# Tuning a minibinder against DinB

The surface our binder covers on the bacterial damage-inducible protein DinB is a patchwork of helices, strands and loops, with histidines, aromatic rings and charged side chains among them. The binder has 65 residues and meets this surface with two helices.

Target: MFKNRCSRWLAYERYCARAVVEALRSVPEARRREPPYQRAVTLLGHLAAALEVWLARVENRQAAVELFPADLSLEEAGHRIGQVLDRWEGYLAQLNPEDLGRTVRYQTTSGVWYNNTLEEIITHLFGHGAYHRGQIALLVRQLGGEPAVTDFIGWARSY

Starting binder: SEIERLEQQLEEIEFQIMRVWPKIWSGDDKSPEELARLYAELERLMAEFDRKFDELMEARAEARK

The two are predicted to dock like this:
């Protein structure tokens, strides 16, 4: 049960990353130098950075990443998400079900300390991803591309 | 640095957005007035995010020079 939920989350996040990369590839080539395109790619890179930062927090490490990377290629942004999801998979594979309830103590980038359960952190990453993918979908449509369909419930029917 | 501070500000705005936008989608009975207030707050936060995002991208471009 626990193992299945973790694998479902990871599979969903991998699907979303691929779908968003394809959506950005659907943007007409003539428009890929426009600021809205570059913004969308930076937001995709930000999804990878957020996953990286939160992995470091749950592992009691510092992450050395740009939170909103500039001048990232679409291919590199997609690659970064794949890599960090592989590391999340390795981390989750070592946990017992009760570990979802353990409290993680962490500092935000502004230095404020908080406590959250691991389950709350994963839920936050789910919502965080959904929000920014919505921003990216709007940008893709504005640029004349085809926005990704990333609603979880639709994806889950097929998984 | 200015880049670090802008990133900190963006993370804080993100946390605020993540607290507001799920309330709009909750199953709670909300008056039209309450919903309008939540939408206005979300729009304000999204506009603030966009402004800070542009500032950050400009700061990064300047730092590359």
């Amino acid at each position: 049960m626990f193992k299945n939920r973790c694998s479902r989350w990871l599979a969903y996040e991998r699907y979303c990353a691929r779908a968003v990369v394809e959506a950005l590839r659907s943007v007409p080539e003539a428009r890929r130098r426009e600021p809205p395109y570059q913004r969308a790619v930076t937001l995709l890179g930000h999804l990878a950075a957020a996953l990286e930062v939160w992995l470091a927090r749950v592992e009691n490490r510092q992450a050395a990443v740009e939170l909103f990377p500039a001048d990232l290629s679409l291919e590199e942004a997609g690659h970064r998400i794949g890599q960090v999801l592989d590391r999340w998979e390795g981390y989750l594979a070592q946990l017992n079900p009760e570990d979802l309830g353990r409290t993680v103590r962490y500092q935000t980038t502004s230095g404020v300390w908080y406590n959250n359960t691991l389950e709350e952190i994963i839920t936050h990453l789910f919502g965080h991803g959904a929000y920014h993918r919505g921003q990216i979908a709007l940008l893709v449509r504005q640029l004349g591309g085809e926005p990704a369909v990333t609603d979880f419930i639709g994806w889950a029917r097929s998984y | 640095s200015e880049i670090e501070r802008l990133e900190q500000q963006l993370e804080e705005i993100e946390f605020q957005i993540m607290r507001v936008w799920p309330k709009i989608w909750s199953g709670d009975d909300k008056s039209p007035e309450e919903l309008a207030r939540l939408y206005a707050e979300l729009e304000r936060l999204m506009a603030e995010f966009d402004r800070k995002f542009d500032e950050l991208m400009e700061a990064r471009a300047e730092a590359r020079k």

All the structures and binding outcomes we will look at are computed, and none is measured. We compare each variant with the parent sequence, meaning the best design up to that point.

## R19Q

We begin with R19Q, which leaves predicted affinity about the same. Neither arginine nor glutamine makes a lasting target contact from this spot on the first helix, so we stay with the starting sequence.

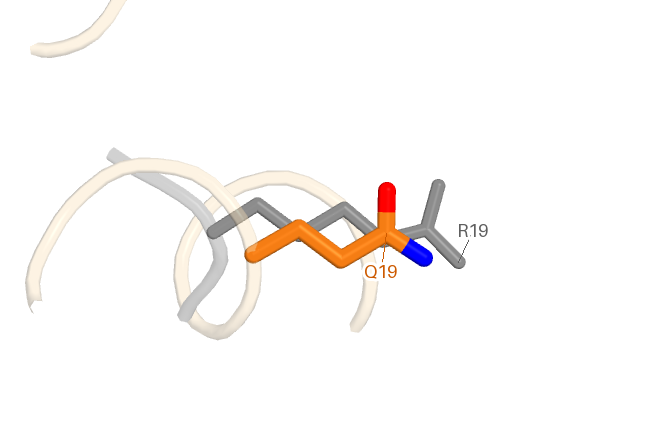
R19Q, with the old side chain in gray and the new in orange; target residues, blue in these close-ups, are too distant to appear here. The close-ups each come from a single predicted structure, whose polar contacts are dashed; the description keeps to bonds found in a majority of the models.

## E7F

With E7F, predicted affinity again holds level. The glutamate hydrogen-bonds to the backbone of target L67 and F68, whereas phenylalanine rests against target E66 and F68. The trade looks even, and we do not keep it.

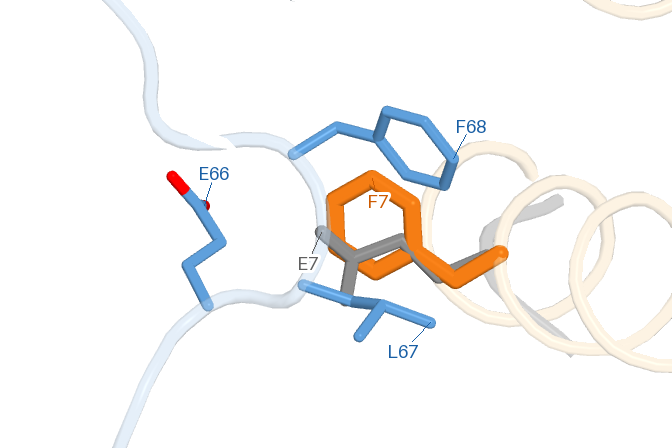
E7F beside target E66, L67 and F68.

## L10Y and I17Y

Predicted affinity decreases when L10Y and I17Y come together. In the parent sequence, these first-helix residues lie against target F68 and Y131, respectively. The variant cannot be placed reliably on the target. The larger rings may crowd the interface, but we cannot single out either one.

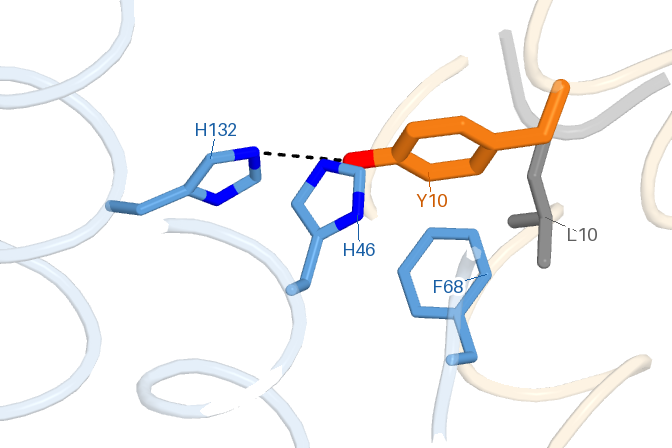
L10Y with target H46, F68 and H132.

## E11D and L56I

Pairing E11D with L56I makes little difference to predicted affinity. The shorter aspartate loses the salt bridge to target R57 but still hydrogen-bonds to target T109. On the second helix, isoleucine gives up the leucine's contact with target F68. Neither mutation is retained.

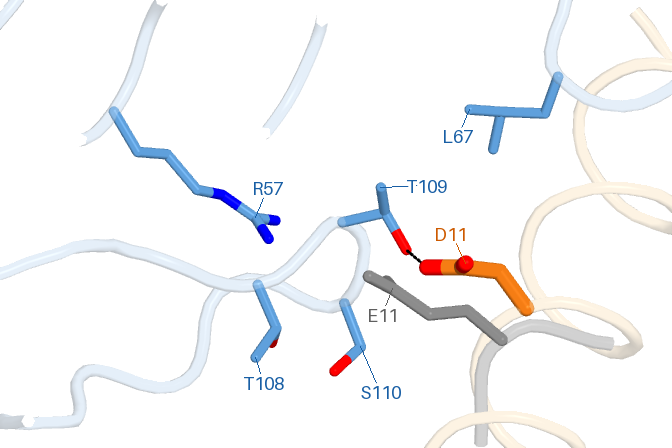
E11D among target R57, L67, T108, T109 and S110.

## E14V

E14V decreases predicted affinity. The binder's glutamate hydrogen-bonds to three target histidines, H46, H128 and H132. Valine's side chain cannot form such bonds, which is a plausible cause, although the variant's binding geometry is too uncertain to inspect.

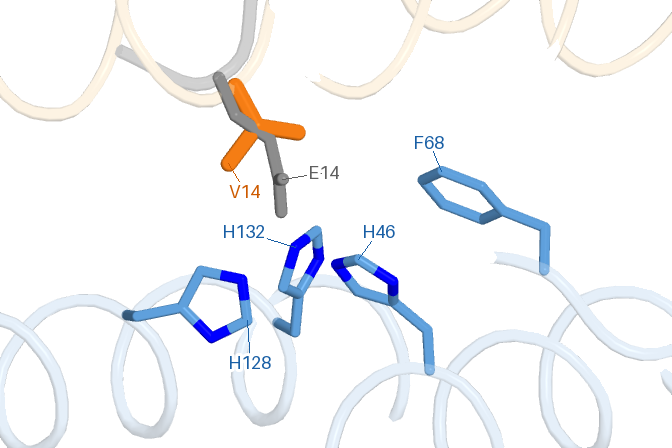
E14V near target H46, F68, H128 and H132.

## E14Q

Predicted affinity also decreases with E14Q, again without a trustworthy arrangement of the complex. Glutamine has nearly the shape of glutamate but no charge, hinting that the target's histidines prefer a carboxylate. The parent sequence stands.

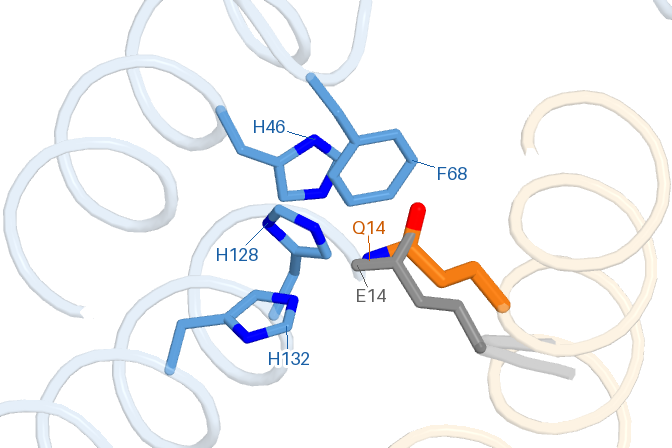
E14Q with target H46, F68, H128 and H132.

## M46Y

For M46Y, predicted affinity increases sharply. On the second helix, methionine only grazes target Y131, while tyrosine settles against it, probably because a broad, rigid ring offers more surface. The first helix adjusts too: binder F15 gains contact with target Y106, and binder Q8 stops packing against target T109 and S110. This variant becomes the parent sequence.

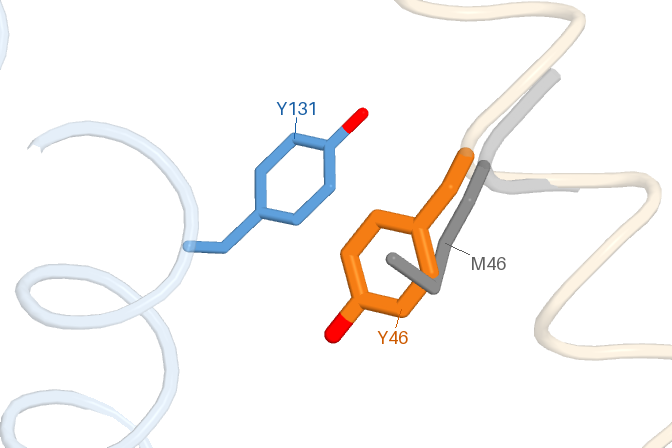
M46Y beside target Y131, with the old binder superimposed on the new pose.

## P22I and A61E

Adding P22I and A61E increases predicted affinity. Binder position 22 touches target E120 before and after, and position 61 has no persistent target contact either way, so the contacts offer no explanation. Replacing proline might steady the first helix, but we cannot separate the two mutations. Both go forward.

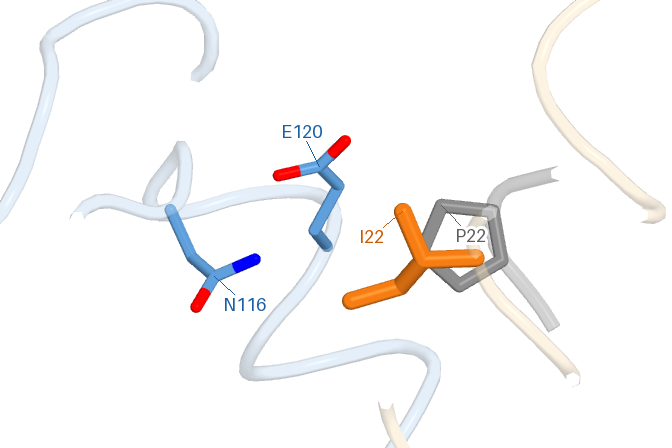
P22I near target N116 and E120.

## F49Y

F49Y brings a decrease in predicted affinity. On the second helix, phenylalanine nestles against target F68 and H132. Tyrosine adds a hydrogen bond to H132 but loses F68, and binder E14 stops packing against target H46. The hydroxyl may disturb the fit around the histidines, and we keep phenylalanine.

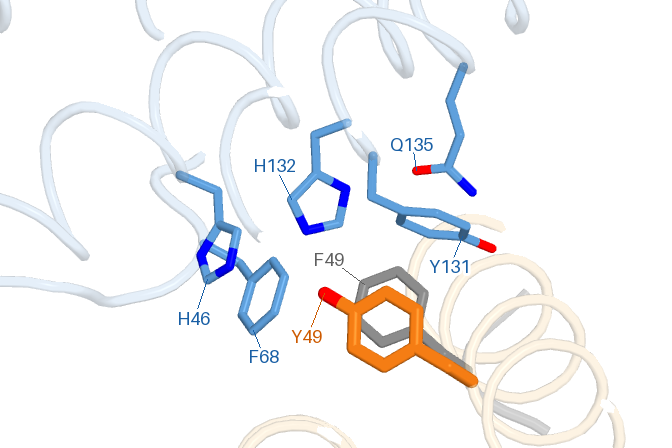
F49Y among target H46, F68, Y131, H132 and Q135.

## E11D

On its own, E11D leaves predicted affinity essentially unchanged. Aspartate again loses the salt bridge to target R57, while still touching target L67 and hydrogen-bonding to target T109. That bridge therefore seems dispensable when a shorter acid takes over. The parent sequence keeps its glutamate.

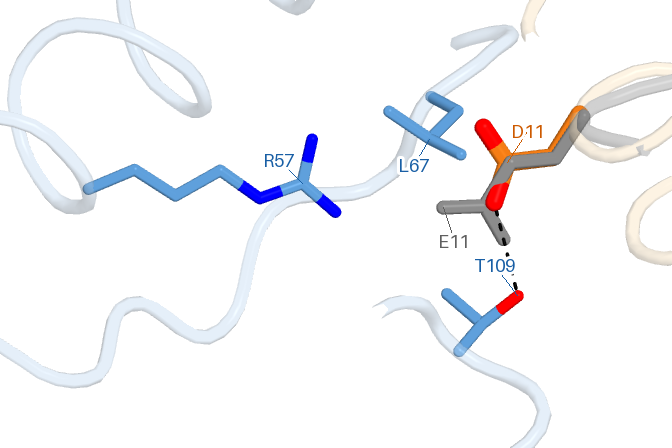
E11D beside target R57, L67 and T109.

## E14Q

In the current parent sequence, E14Q decreases predicted affinity steeply. This time we can see the contacts: glutamine hydrogen-bonds to target H46, H128 and H132, just as glutamate does, though it no longer packs against H46. The same partners evidently need not mean equally good bonds. The missing negative charge is the likeliest cause, and would fit the valine result too.

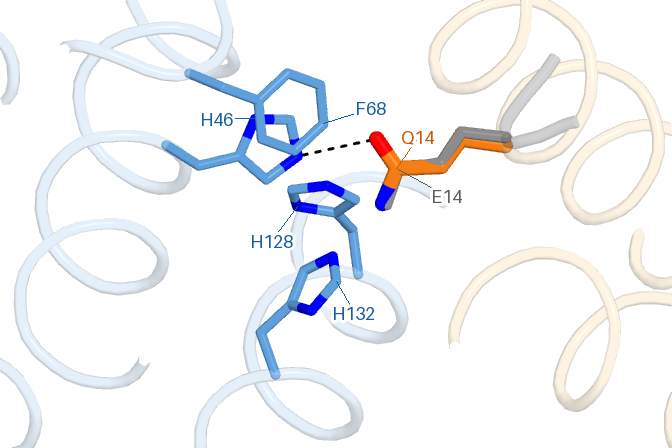
E14Q facing target H46, F68, H128 and H132.

## F15Q

Predicted affinity increases with F15Q. The phenylalanine lies against target Y106, T108 and Y114. Glutamine still touches both tyrosines and adds a hydrogen bond to Y106, while binder Q8 returns to target T109 and S110. These strands are rich in hydroxyl groups, so a slimmer polar side chain may suit them better. We take this as the new parent sequence.

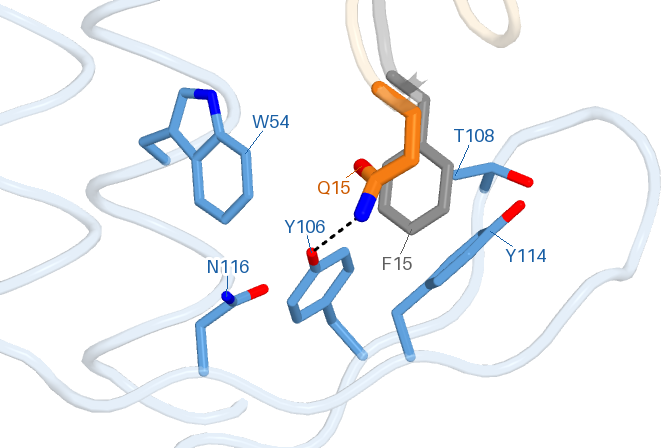
F15Q with target W54, Y106, T108, Y114 and N116.

## F53Y

Next, F53Y decreases predicted affinity. Either ring on the second helix sits against target R39, T42, L43 and F68, and tyrosine even adds a hydrogen bond to the R39 backbone. However, binder Q16 and R19 lose their hydrogen bonds to target Y114 and N116. Perhaps making room for the hydroxyl shifts the binder, at a cost to the other helix.

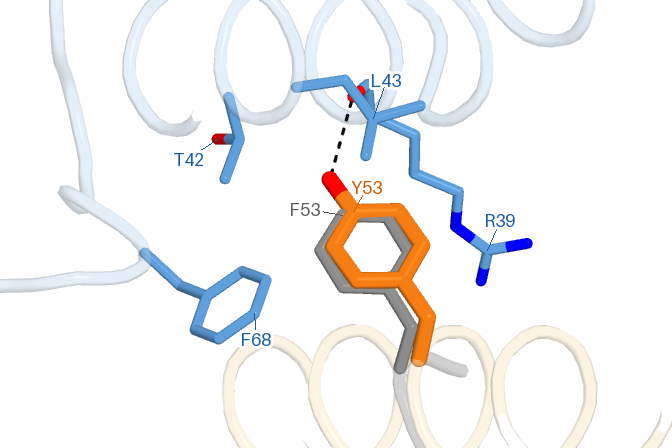
F53Y against target R39, T42, L43 and F68.

## E11M

A large decrease in predicted affinity follows E11M. Methionine touches target V53 and L67 but forms neither the salt bridge to target R57 nor the hydrogen bonds to target T109. Binder Q8 also loses its bond to the T109 backbone. Since aspartate is tolerated without the bridge, the important feature is probably an acidic group that can bond to T109.

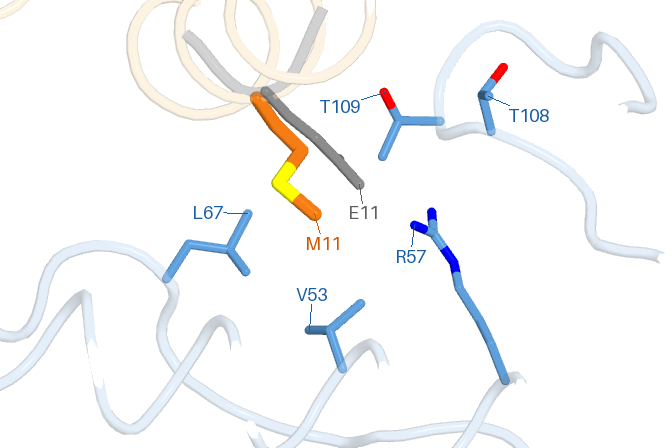
E11M among target V53, R57, L67, T108 and T109.

## D54E and R60Q

Together, D54E and R60Q barely move predicted affinity. Both lie on the second helix, where either acid at position 54 pairs with target R39. Glutamine at 60 loses the salt bridge to target E66 but preserves the hydrogen bond to the backbone of target F68. We leave the parent sequence as it is.

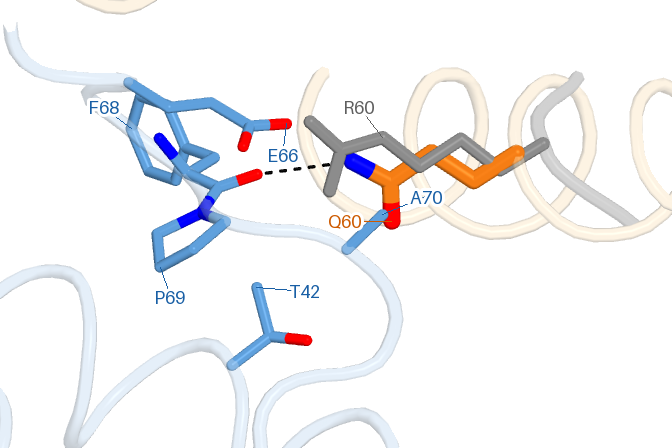
R60Q near target T42, E66, F68, P69 and A70.

## F49Y

Tried with Q15 in place, F49Y again decreases predicted affinity. Tyrosine hydrogen-bonds to target H46 and H132 and loses the phenylalanine's contact with target F68. Meanwhile, binder E14 loses both its packing against H46 and its bond to H132. As before, the hydroxyl appears to intrude on the glutamate's partners.

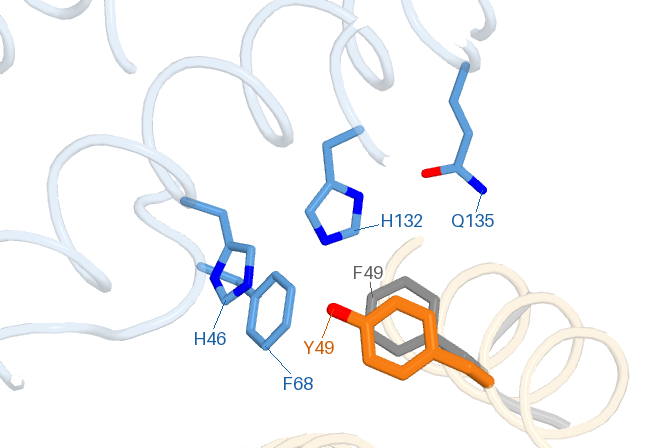
F49Y with target H46, F68, H132 and Q135.

## What this target asks of a binder

The best design carries F15Q, P22I, M46Y and A61E. Its predicted affinity is far higher than that of the starting binder, and its interface is modelled with confidence.

Final binder: SEIERLEQQLEEIEQQIMRVWIKIWSGDDKSPEELARLYAELERLYAEFDRKFDELMEAREEARK

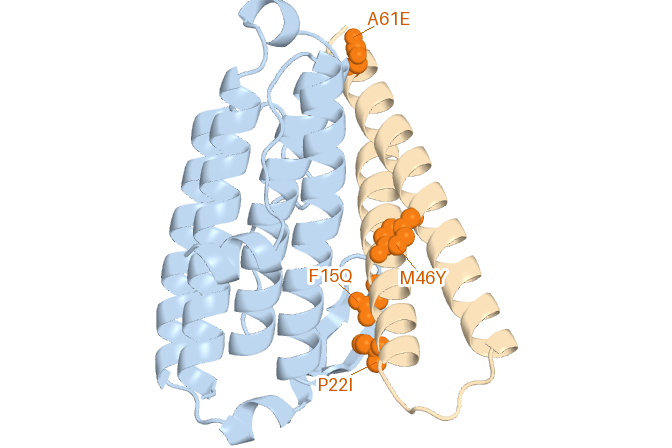
The whole final complex, with the target in pale blue, the binder in pale orange and the side chains that differ from the start as orange spheres.

On the binder's first helix, the predictions favor glutamate at 14 for the target's histidine cluster, and an acid of either length at 11 for target T109. They prefer glutamine to phenylalanine at 15, beside target Y106 and Y114. Isoleucine at 22 is supported only in combination with glutamate at 61.

On the second helix, they favor tyrosine at 46 against target Y131, and phenylalanine at 49 and 53 around target F68. Binder positions 7, 19, 54, 56 and 60 appear more forgiving, at least for the substitutions tried.

The predictions argue against neutralizing binder position 14, putting methionine at 11, placing tyrosines at both 10 and 17, or adding a hydroxyl to the ring at 49 or 53, where a new hydrogen bond comes with lost contacts elsewhere.